# Reading a Minibinder Interface, One Replacement at a Time

The target is an Immunity protein 30 domain-containing protein from Pseudomonadota; the sequence used here may be only one domain of it. Every structure and every outcome below is a computed prediction, and nothing has been measured at the bench.

Target sequence: MDATYDHCLADLRREIETGGARPAVIDIAVNDLLEERRERLPSDLLSLLTDSAEYDEDMFSLIHTAETYDDIAYVRALLTVFPQLVSSSPRWASIVLMRVLNNPLTQAEMVVQLRTASAASKDATREMCDRINSVSPEFLSKTVPVTLTASE

Starting design, a 68-residue minibinder: MKFKFEGKEYEYNKDMSPEEQYKVFLEALREADGDKEKLKELAEIAYEYSKDNPEFAKQYKELIDYLN

This is the structural model for those sequences.
């Protein structure tokens, strides 16, 4: 069972990194993974986000599938991968965080989980909120609750 | 006009654009270091000086409301 999941995940990773990265191929691979409903899937998909992707559609397919999980599971996965994601792919890290900030229930769950998150997760979150504030002043009232909690 | 936040002195000036005032706010925000009371004080100052820009005033007001 895990071998099948790991094989599908490895194929998806390879397609994103080296294949034609066609949106239709990515969509099929993501759906195959989603059918197994693994607890680890949201973090596995978010970890595949890359600023090097040729097609934004491929990245949104990863994000949308991860977002089908409930907010507790999705936010847990996001905070787990966020330090690496902010470092390696800041554009997609910004997009993912902005999507959370624009969803009041998801944003509230992020505030809850940040209280007990790792220092690395808190630092990555503060860094990305600062970047968002510098570019998008209209997000100020949404980033500050997150920043305050990450600074506790 | 001048104000102090976290022991540093900041200045708003009537010739500053709303964007320039926002940059001063962001610099002071980084110094707030997660302190709600200091952040509320900062947001109230920023709101007072943003009267001529409804877009920025809205953001500062929403922040003040959250901090209450």
């Amino acid at each position: 069972m895990d071998a099948t999941y790991d094989h599908c995940l490895a194929d998806l990773r390879r397609e994103i990194e080296t294949g034609g990265a066609r949106p239709a191929v990515i969509d099929i691979a993501v759906n195959d993974l989603l059918e197994e409903r693994r607890e680890r899937l949201p973090s596995d998909l978010l970890s595949l986000l890359t600023d090097s992707a040729e097609y934004d559609e491929d990245m949104f397919s990863l994000i949308h599938t991860a977002e089908t999980y409930d907010d507790i599971a999705y936010v847990r996965a996001l905070l787990t991968v966020f330090p690496q994601l902010v470092s390696s792919s800041p554009r997609w890290a910004s997009i993912v965080l902005m999507r959370v900030l624009n969803n009041p229930l998801t944003q509230a769950e992020m505030v809850v989980q940040l209280r007990t998150a790792s220092a690395a997760s808190k630092d990555a979150t503060r860094e990305m909120c600062d970047r968002i504030n510098s570019v998008s002043p209209e997000f100020l009232s949404k980033t500050v609750p997150v920043t305050l909690t990450a600074s506790e | 006009m001048k104000f102090k936040f976290e022991g540093k002195e900041y200045e708003y000036n009537k010739d500053m654009s709303p964007e320039e005032q926002y940059k001063v706010f962001l610099e002071a925000l980084r110094e707030a270091d997660g302190d709600k009371e200091k952040l509320k004080e900062l947001a109230e100052i920023a709101y007072e000086y943003s009267k001529d820009n409804p877009e920025f005033a809205k953001q500062y007001k929403e922040l003040i409301d959250y901090l209450n």

The binder has two short strands followed by three helices, and the helices do the work at the interface. They sit against a mostly helical stretch of the target running from Asp130 to Glu152.

In the starting model, helix 1 of the binder contributes four contact residues. Tyr22 hydrogen-bonds to the backbone of target Asn133 and packs against target Pro137. Phe25 rests on target Leu140, and Leu26 on target Asn133. Arg30 forms a salt bridge with target Asp130 and a hydrogen bond with target Ser134.

Helix 2 reaches target Leu148 through Lys36 and Leu39. Helix 3 brings Phe56 to target Pro137, Gln59 to target Glu138 and Leu140, Tyr60 to target Leu140, Glu62 to target Ser141 by a hydrogen bond, Leu63 to target Val144, and Tyr66 to target Pro145.

Each mutant below is built from the best design so far and compared with it. Before reading past the description of a replacement, try to guess how it fares.

## 1. Leu26→Glu

Leu26 lies on binder helix 1, where its nonpolar side chain packs against target Asn133. The replacement puts a negatively charged side chain in its place.

The modelled interaction gets far weaker, and the best design so far remains the starting one. The mutant is not placed with any confidence, so no new contacts can be read. A likely reason is charge: target Asp130 is close by and is also negative.

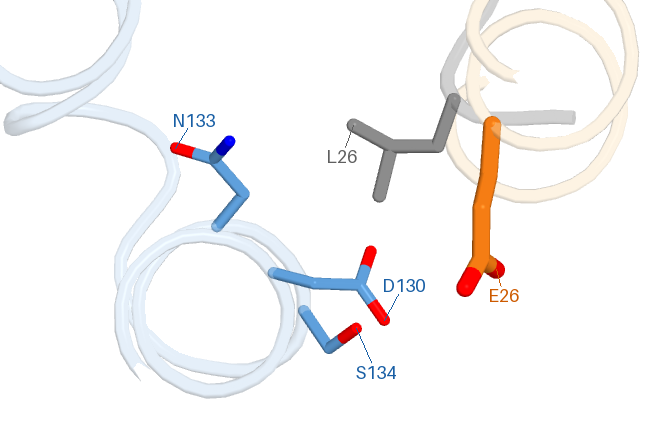
Close-up of Leu26→Glu laid onto the earlier design's pose, with the old side chain gray, the new one orange, and target residues Asp130, Asn133 and Ser134 blue. The close-ups each come from a single predicted structure, whose polar contacts are dashed; a bond that most other predictions lack is treated as absent in the text.

## 2. Tyr22→Gly

Tyr22, also on helix 1, hydrogen-bonds to the backbone of target Asn133 and packs on target Pro137. Glycine removes the whole side chain.

Predicted affinity drops by a large margin, and the mutant is set aside. The model again offers no trustworthy placement. Glycine has nothing with which to replace either the hydrogen bond or the packing, which probably accounts for the loss.

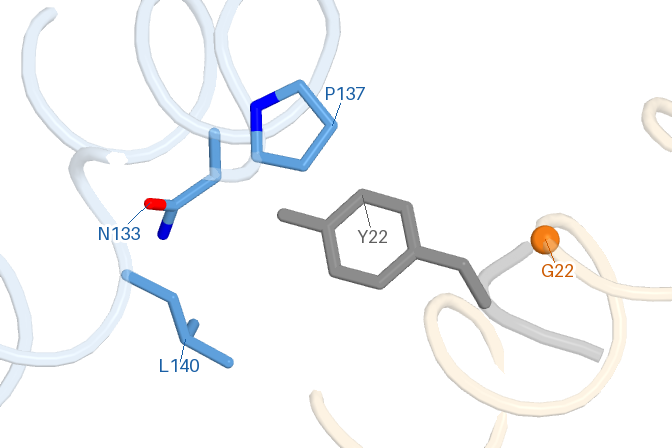
Close-up of Tyr22→Gly laid onto the earlier design's pose, with target residues Asn133, Pro137 and Leu140.

## 3. Leu63→Ile

Leu63 is on helix 3 and packs on target Val144. Isoleucine is equally nonpolar and has the same number of atoms, but it branches closer to the backbone.

This mutant ranks far better and becomes the best design so far, so Ile63 is carried forward. Ile63 now packs on target Leu140, Ser141 and Val144. Elsewhere, Tyr22 also packs on target Leu140, and Gln59 gains hydrogen bonds to the backbone of target Glu138 and Leu140. The different shape of the side chain may suit this nonpolar patch better.

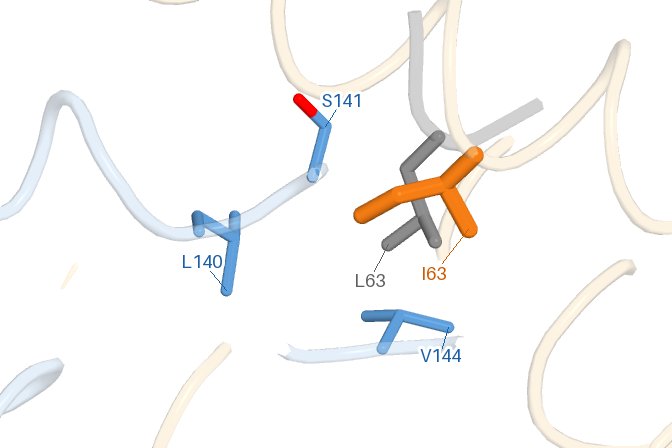
Close-up of Leu63→Ile, with target residues Leu140, Ser141 and Val144.

## 4. Ser17→Thr

Ser17 sits in a loop ahead of helix 1 and has no steady contact with the target. Threonine keeps the hydroxyl and adds a methyl group.

Predicted affinity is essentially unchanged, and the best design so far keeps Ser17. Thr17 makes no steady contact either, which fits a position away from the interface.

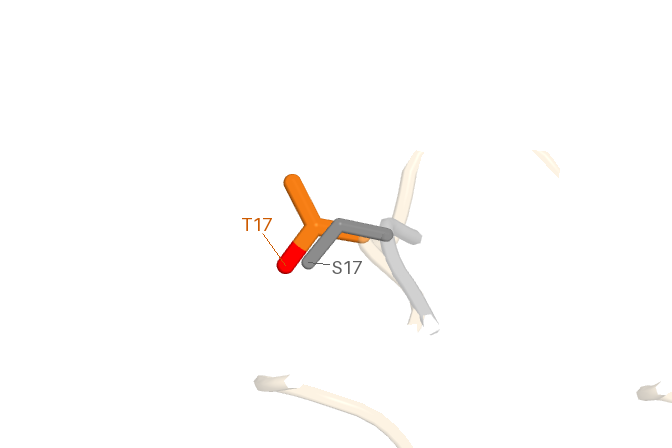
Close-up of Ser17→Thr, where no target residue is close enough to be drawn.

## 5. Tyr22→His, Glu62→Ala and Ile63→His

Three replacements come together. Tyr22 hydrogen-bonds to the backbone of target Asn133 and packs on target Pro137 and Leu140. On helix 3, Glu62 hydrogen-bonds to and packs on target Ser141, while Ile63 packs on target Leu140, Ser141 and Val144.

The result is a large predicted loss, and none of the three is kept. No reliable pose emerges from which to read contacts. The set swaps a nonpolar residue for a polar one at 63 and removes a hydrogen-bonding side chain at 62, either of which could hurt, but the mutant cannot show how much each replacement matters.

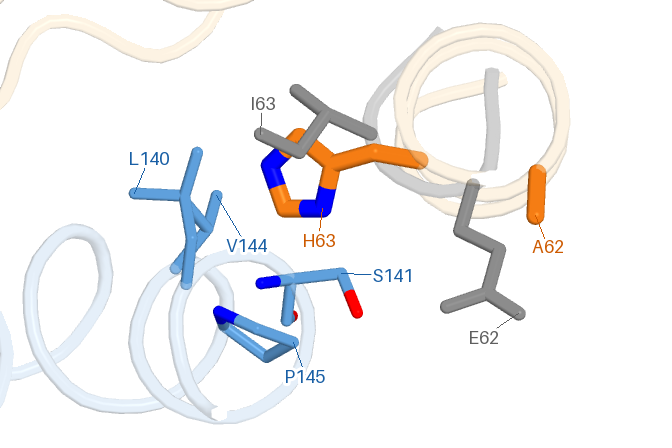
Close-up of Ile63→His and Glu62→Ala laid onto the earlier design's pose, with target residues Leu140, Ser141, Val144 and Pro145.

## 6. Ser50→Thr

Ser50 lies in the loop between helices 2 and 3, without a steady target contact. The replacement is again a small one, from one hydroxyl-bearing side chain to another.

The mutant ranks level with the best design so far, which stays as it is. Thr50 touches nothing on the target. Lys36 of the binder now packs on target Leu148, but this brings no clear predicted benefit.

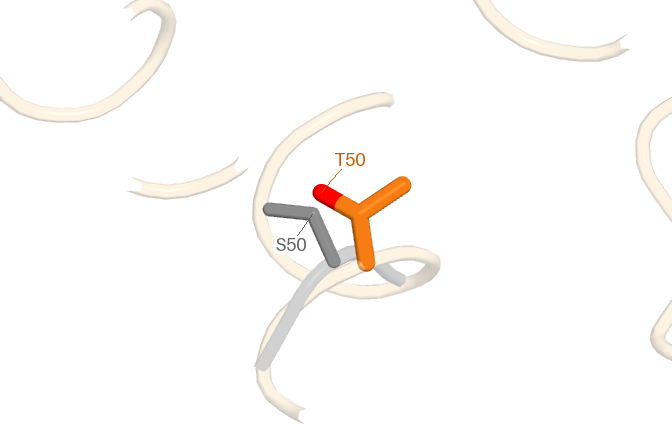
Close-up of Ser50→Thr, where no target residue is close enough to be drawn.

## 7. Ile63→Tyr

Ile63 packs on target Leu140, Ser141 and Val144. Tyrosine is much larger, aromatic, and carries a hydroxyl.

Here the modelled interaction weakens severely, and Ile63 stays. The mutant has no dependable pose. Size is the likely problem: the space that accepts isoleucine may not admit a bulky ring.

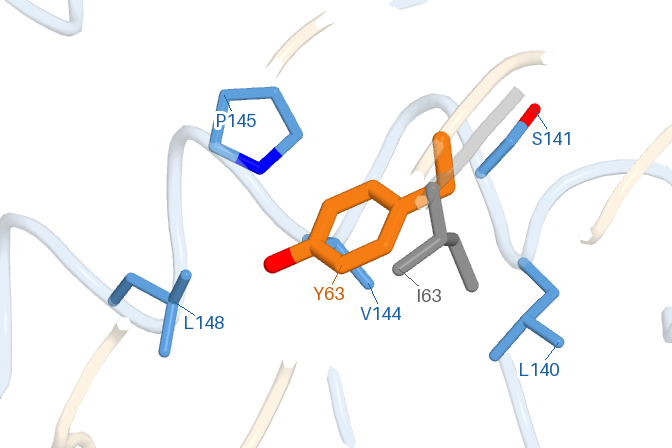
Close-up of Ile63→Tyr laid onto the earlier design's pose, with target residues Leu140, Ser141, Val144, Pro145 and Leu148.

## 8. Tyr22→Leu, Arg30→His and Tyr60→Leu

This mutant changes two helix 1 residues and one on helix 3. Tyr22 hydrogen-bonds to the backbone of target Asn133 and packs on target Pro137 and Leu140. Arg30 has its salt bridge with target Asp130 and hydrogen bond with target Ser134. Tyr60 packs on target Leu140.

It ranks far worse, and all three replacements are dropped. Leu22 still packs on target Pro137, but His30 and Leu60 have no steady contact, and Phe56 shifts from target Pro137 to Leu140. Losing several polar contacts at once plausibly explains the result, though the share of each replacement stays unknown.

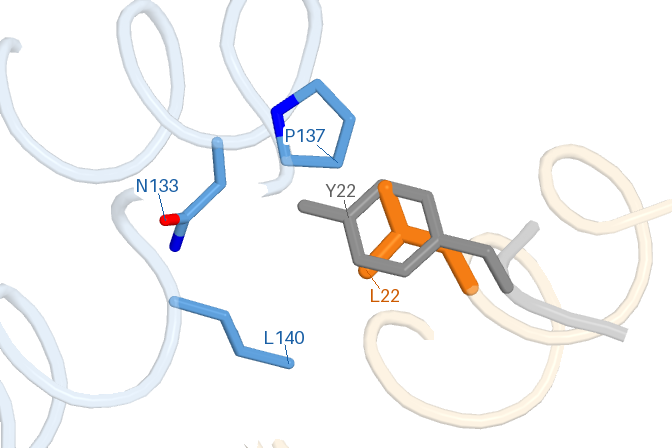
Close-up of Tyr22→Leu, with target residues Asn133, Pro137 and Leu140.

## 9. Leu39→Met

Leu39, on helix 2, packs on target Leu148. Methionine is also nonpolar, but longer and more flexible.

No real change in predicted affinity follows, and Leu39 is retained. Met39 packs on target Val144 instead, while Lys36 takes up packing on target Leu148. One nonpolar contact seems to stand in for another.

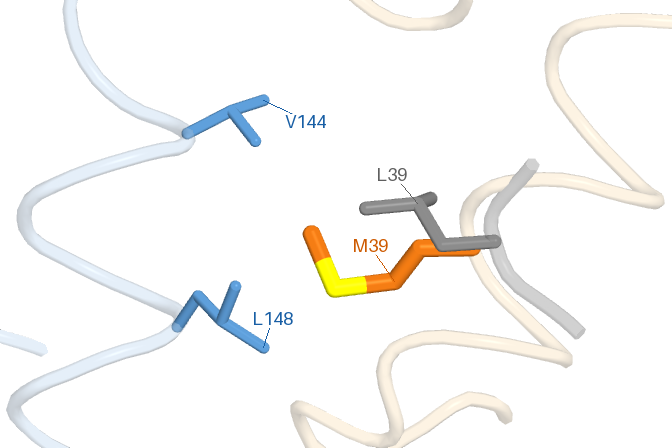
Close-up of Leu39→Met, with target residues Val144 and Leu148.

## 10. Phe3→Leu, Tyr12→Phe and Ala28→Gly

Phe3 and Tyr12 are on the two strands, and Ala28 is on helix 1. None has a steady contact with the target.

Together they give a predicted gain, and all three are carried forward in the new best design so far. The new residues make no steady target contact either, so the contacts do not explain the improvement, nor can it be assigned to any one of the three.

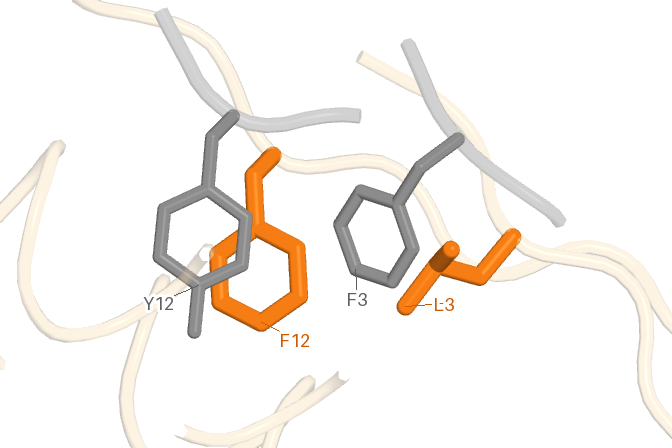
Close-up of Phe3→Leu and Tyr12→Phe, where no target residue is close enough to be drawn.

## 11. Tyr22→Met

Tyr22 now packs on target Asn133, Pro137 and Leu140, besides its hydrogen bond to the backbone of Asn133. Methionine is a sizeable nonpolar side chain without a hydroxyl.

Predicted affinity decreases greatly, so Tyr22 remains. Met22 still packs on target Pro137 and Leu140, and Leu29 of the binder gains contacts with target Thr147 and Leu148. What disappears is the hydrogen bond and the packing on Asn133, which suggests that nonpolar contact alone is not enough here.

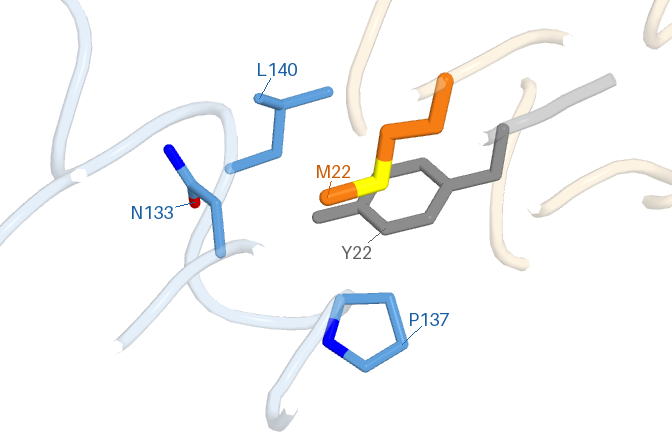
Close-up of Tyr22→Met, with target residues Asn133, Pro137 and Leu140.

## 12. Tyr60→Phe

Tyr60, on helix 3, packs on target Leu140. Phenylalanine keeps the aromatic ring and loses only the hydroxyl.

The mutant ranks worse, and Tyr60 is kept. Phe60 packs on the same target leucine, so the listed contacts do not account for the loss. By elimination the hydroxyl seems to matter, in a way the model does not make plain.

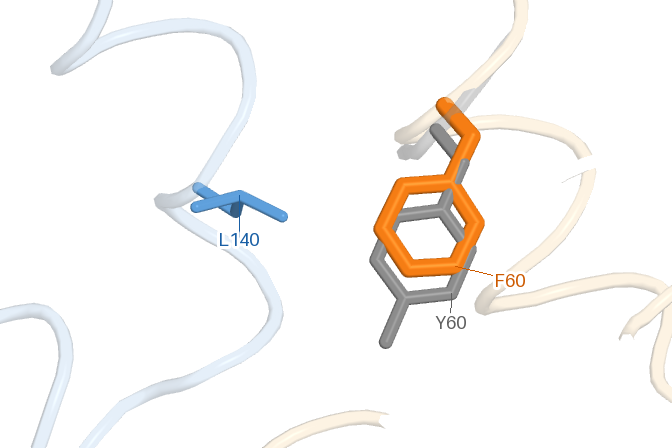
Close-up of Tyr60→Phe, with target residue Leu140.

## 13. Lys36→Arg

Lys36, near the start of helix 2, packs on target Leu148. Arginine preserves the positive charge on a larger side chain.

The two designs come out about even, and Lys36 stays. Arg36 makes only slight contact with target Leu148. Since the charge is the same and the contact was modest, little may have been at stake.

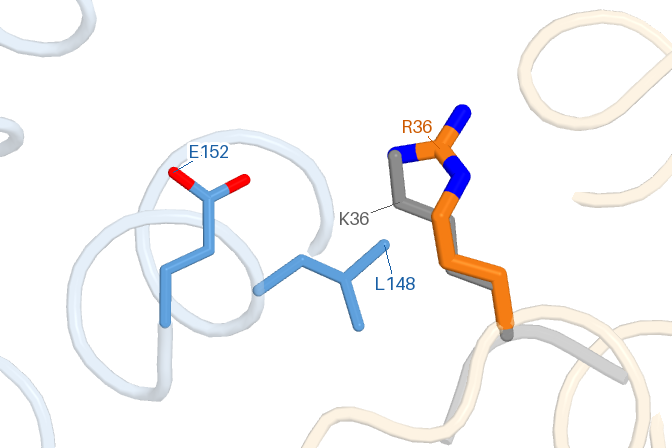
Close-up of Lys36→Arg, with target residues Leu148 and Glu152.

## 14. Lys38→Phe

Lys38 is on helix 2 and has no steady target contact. The replacement trades a charged, flexible side chain for a nonpolar aromatic one.

The modelled interaction gets stronger, and Phe38 joins the best design so far. Yet Phe38 does not steadily touch the target either, so the contacts leave this gain unexplained.

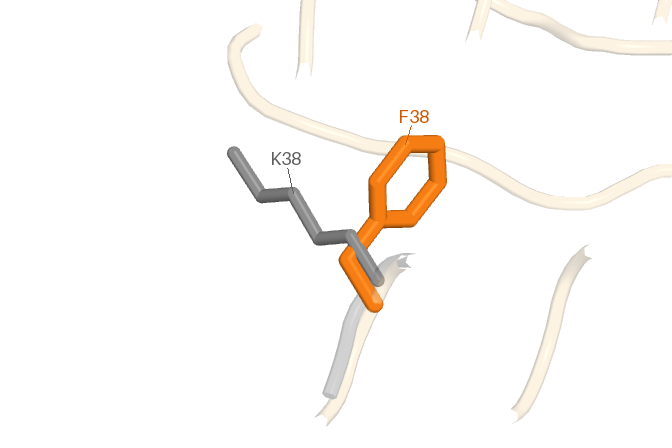
Close-up of Lys38→Phe, where no target residue is close enough to be drawn.

## 15. Gln59→Glu

Gln59, on helix 3, is richly connected. It hydrogen-bonds to the backbone of target Glu138, Leu140 and Ser141 and to the side chain of Ser141, and it packs on Glu138 and Leu140. Glutamate is nearly the same size but negatively charged.

Predicted affinity holds steady, and Gln59 is retained. Glu59 keeps the packing and both hydrogen bonds to target Ser141, but not those to the backbone of Glu138 and Leu140. The similar size and remaining polar contacts may be sufficient.

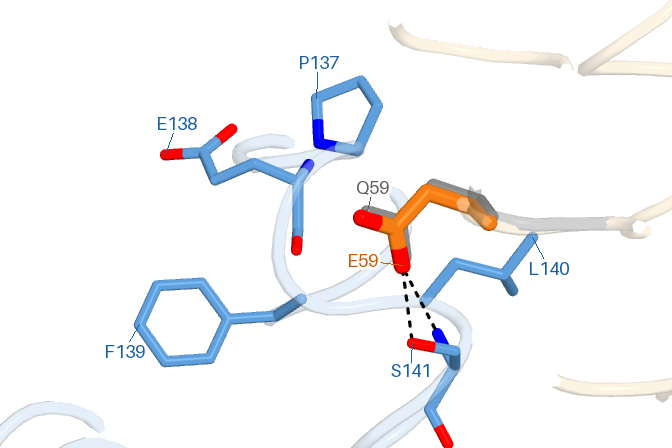
Close-up of Gln59→Glu, with target residues Pro137, Glu138, Phe139, Leu140 and Ser141.

## 16. Lys36→Glu

Lys36 now has only slight contact with target Leu148 and Glu152. This replacement reverses its charge.

There is no meaningful predicted difference, and Lys36 remains. Glu36 packs on target Leu148 but brings a like charge close to target Glu152. The added packing and the repulsion may roughly cancel.

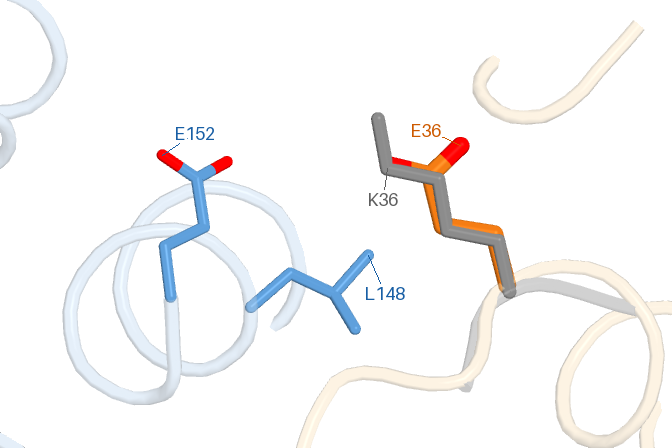
Close-up of Lys36→Glu, with target residues Leu148 and Glu152.

## 17. Tyr22→Ile

Tyr22 still hydrogen-bonds to the backbone of target Asn133 and packs on target Asn133, Pro137 and Leu140. Isoleucine offers a compact nonpolar side chain.

A predicted loss follows, and Tyr22 stays in place. Ile22 packs on target Pro137 and Leu140, and Leu29 picks up target Thr147, but the hydrogen bond is gone. That missing polar contact is the probable cause.

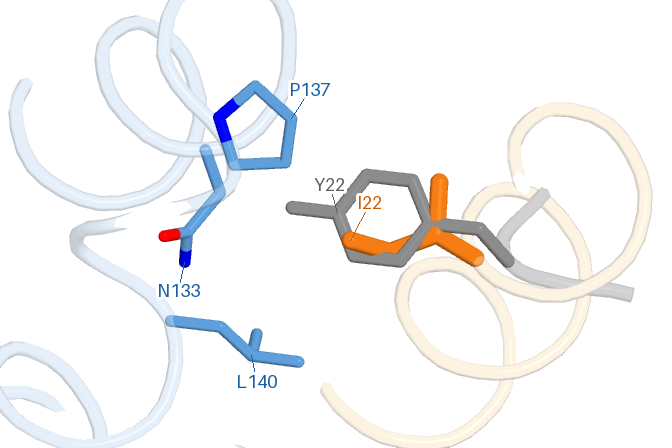
Close-up of Tyr22→Ile, with target residues Asn133, Pro137 and Leu140.

## 18. Asp33→Pro

Asp33, in the loop after helix 1, only grazes target Ser151. Proline removes the negative charge and is more rigid.

The mutant ranks about the same, and Asp33 is kept. Pro33 packs on target Arg126 and Ser151. Leu29 gains target Thr147, Arg30 a hydrogen bond to target Ser134, and Lys36 packing on target Leu148, whereas Leu39 loses its contact with Leu148. These shifts appear to balance out.

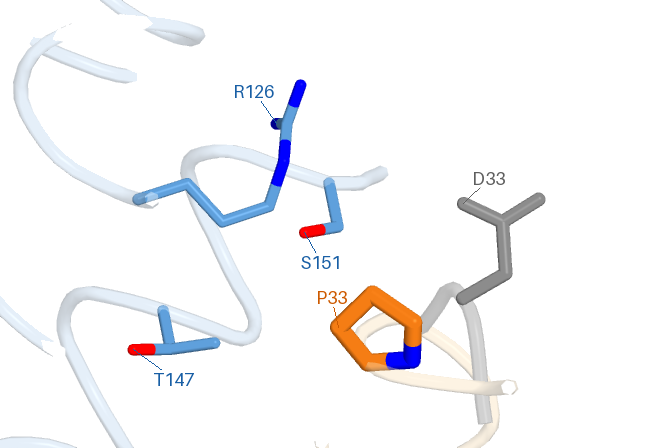
Close-up of Asp33→Pro, with target residues Arg126, Thr147 and Ser151.

## The best design overall

The overall best is the design that gained Phe38. It carries Phe3→Leu, Tyr12→Phe, Ala28→Gly, Lys38→Phe and Leu63→Ile, and it ranks far better than the starting design. Its modelled interface is confident, but whether it binds in reality is unknown.

Final design: MKLKFEGKEYEFNKDMSPEEQYKVFLEGLREADGDKEFLKELAEIAYEYSKDNPEFAKQYKEIIDYLN

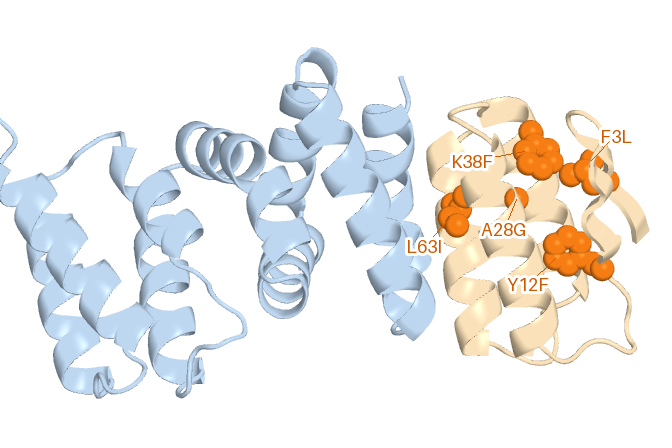
The whole final complex, with the target pale blue, the binder pale orange, and the side chains that differ from the start shown as orange spheres.

## What this target wants from a binder

The predictions favor a tyrosine at binder position 22, able both to pack on target Pro137 and Leu140 and to hydrogen-bond to the backbone of Asn133. Glycine, methionine and isoleucine all fall short on their own, and histidine and leucine do so in combinations.

Position 63 favors isoleucine against target Leu140, Ser141 and Val144. Leucine is predicted to be much weaker, and tyrosine is probably too large. Position 26 favors a nonpolar side chain; a negative charge near target Asp130 is best avoided. At position 60, tyrosine is preferred to phenylalanine, though the reason is unclear.

Arg30, opposite target Asp130, and Glu62, beside target Ser141, look useful, but they were changed only alongside other residues. Phe25, Phe56 and Tyr66 supply nonpolar or aromatic contacts that were never tested.

Other places are forgiving. Position 36 accepts either charge, 39 accepts leucine or methionine, 59 accepts glutamine or glutamate, and 33 accepts aspartate or proline, all with little predicted change.

Finally, residues without target contacts can still matter. The changes at 3, 12 and 28 helped as a group, and Phe38 helped alone, but the contacts reveal no mechanism, so these are observations about this design rather than general rules.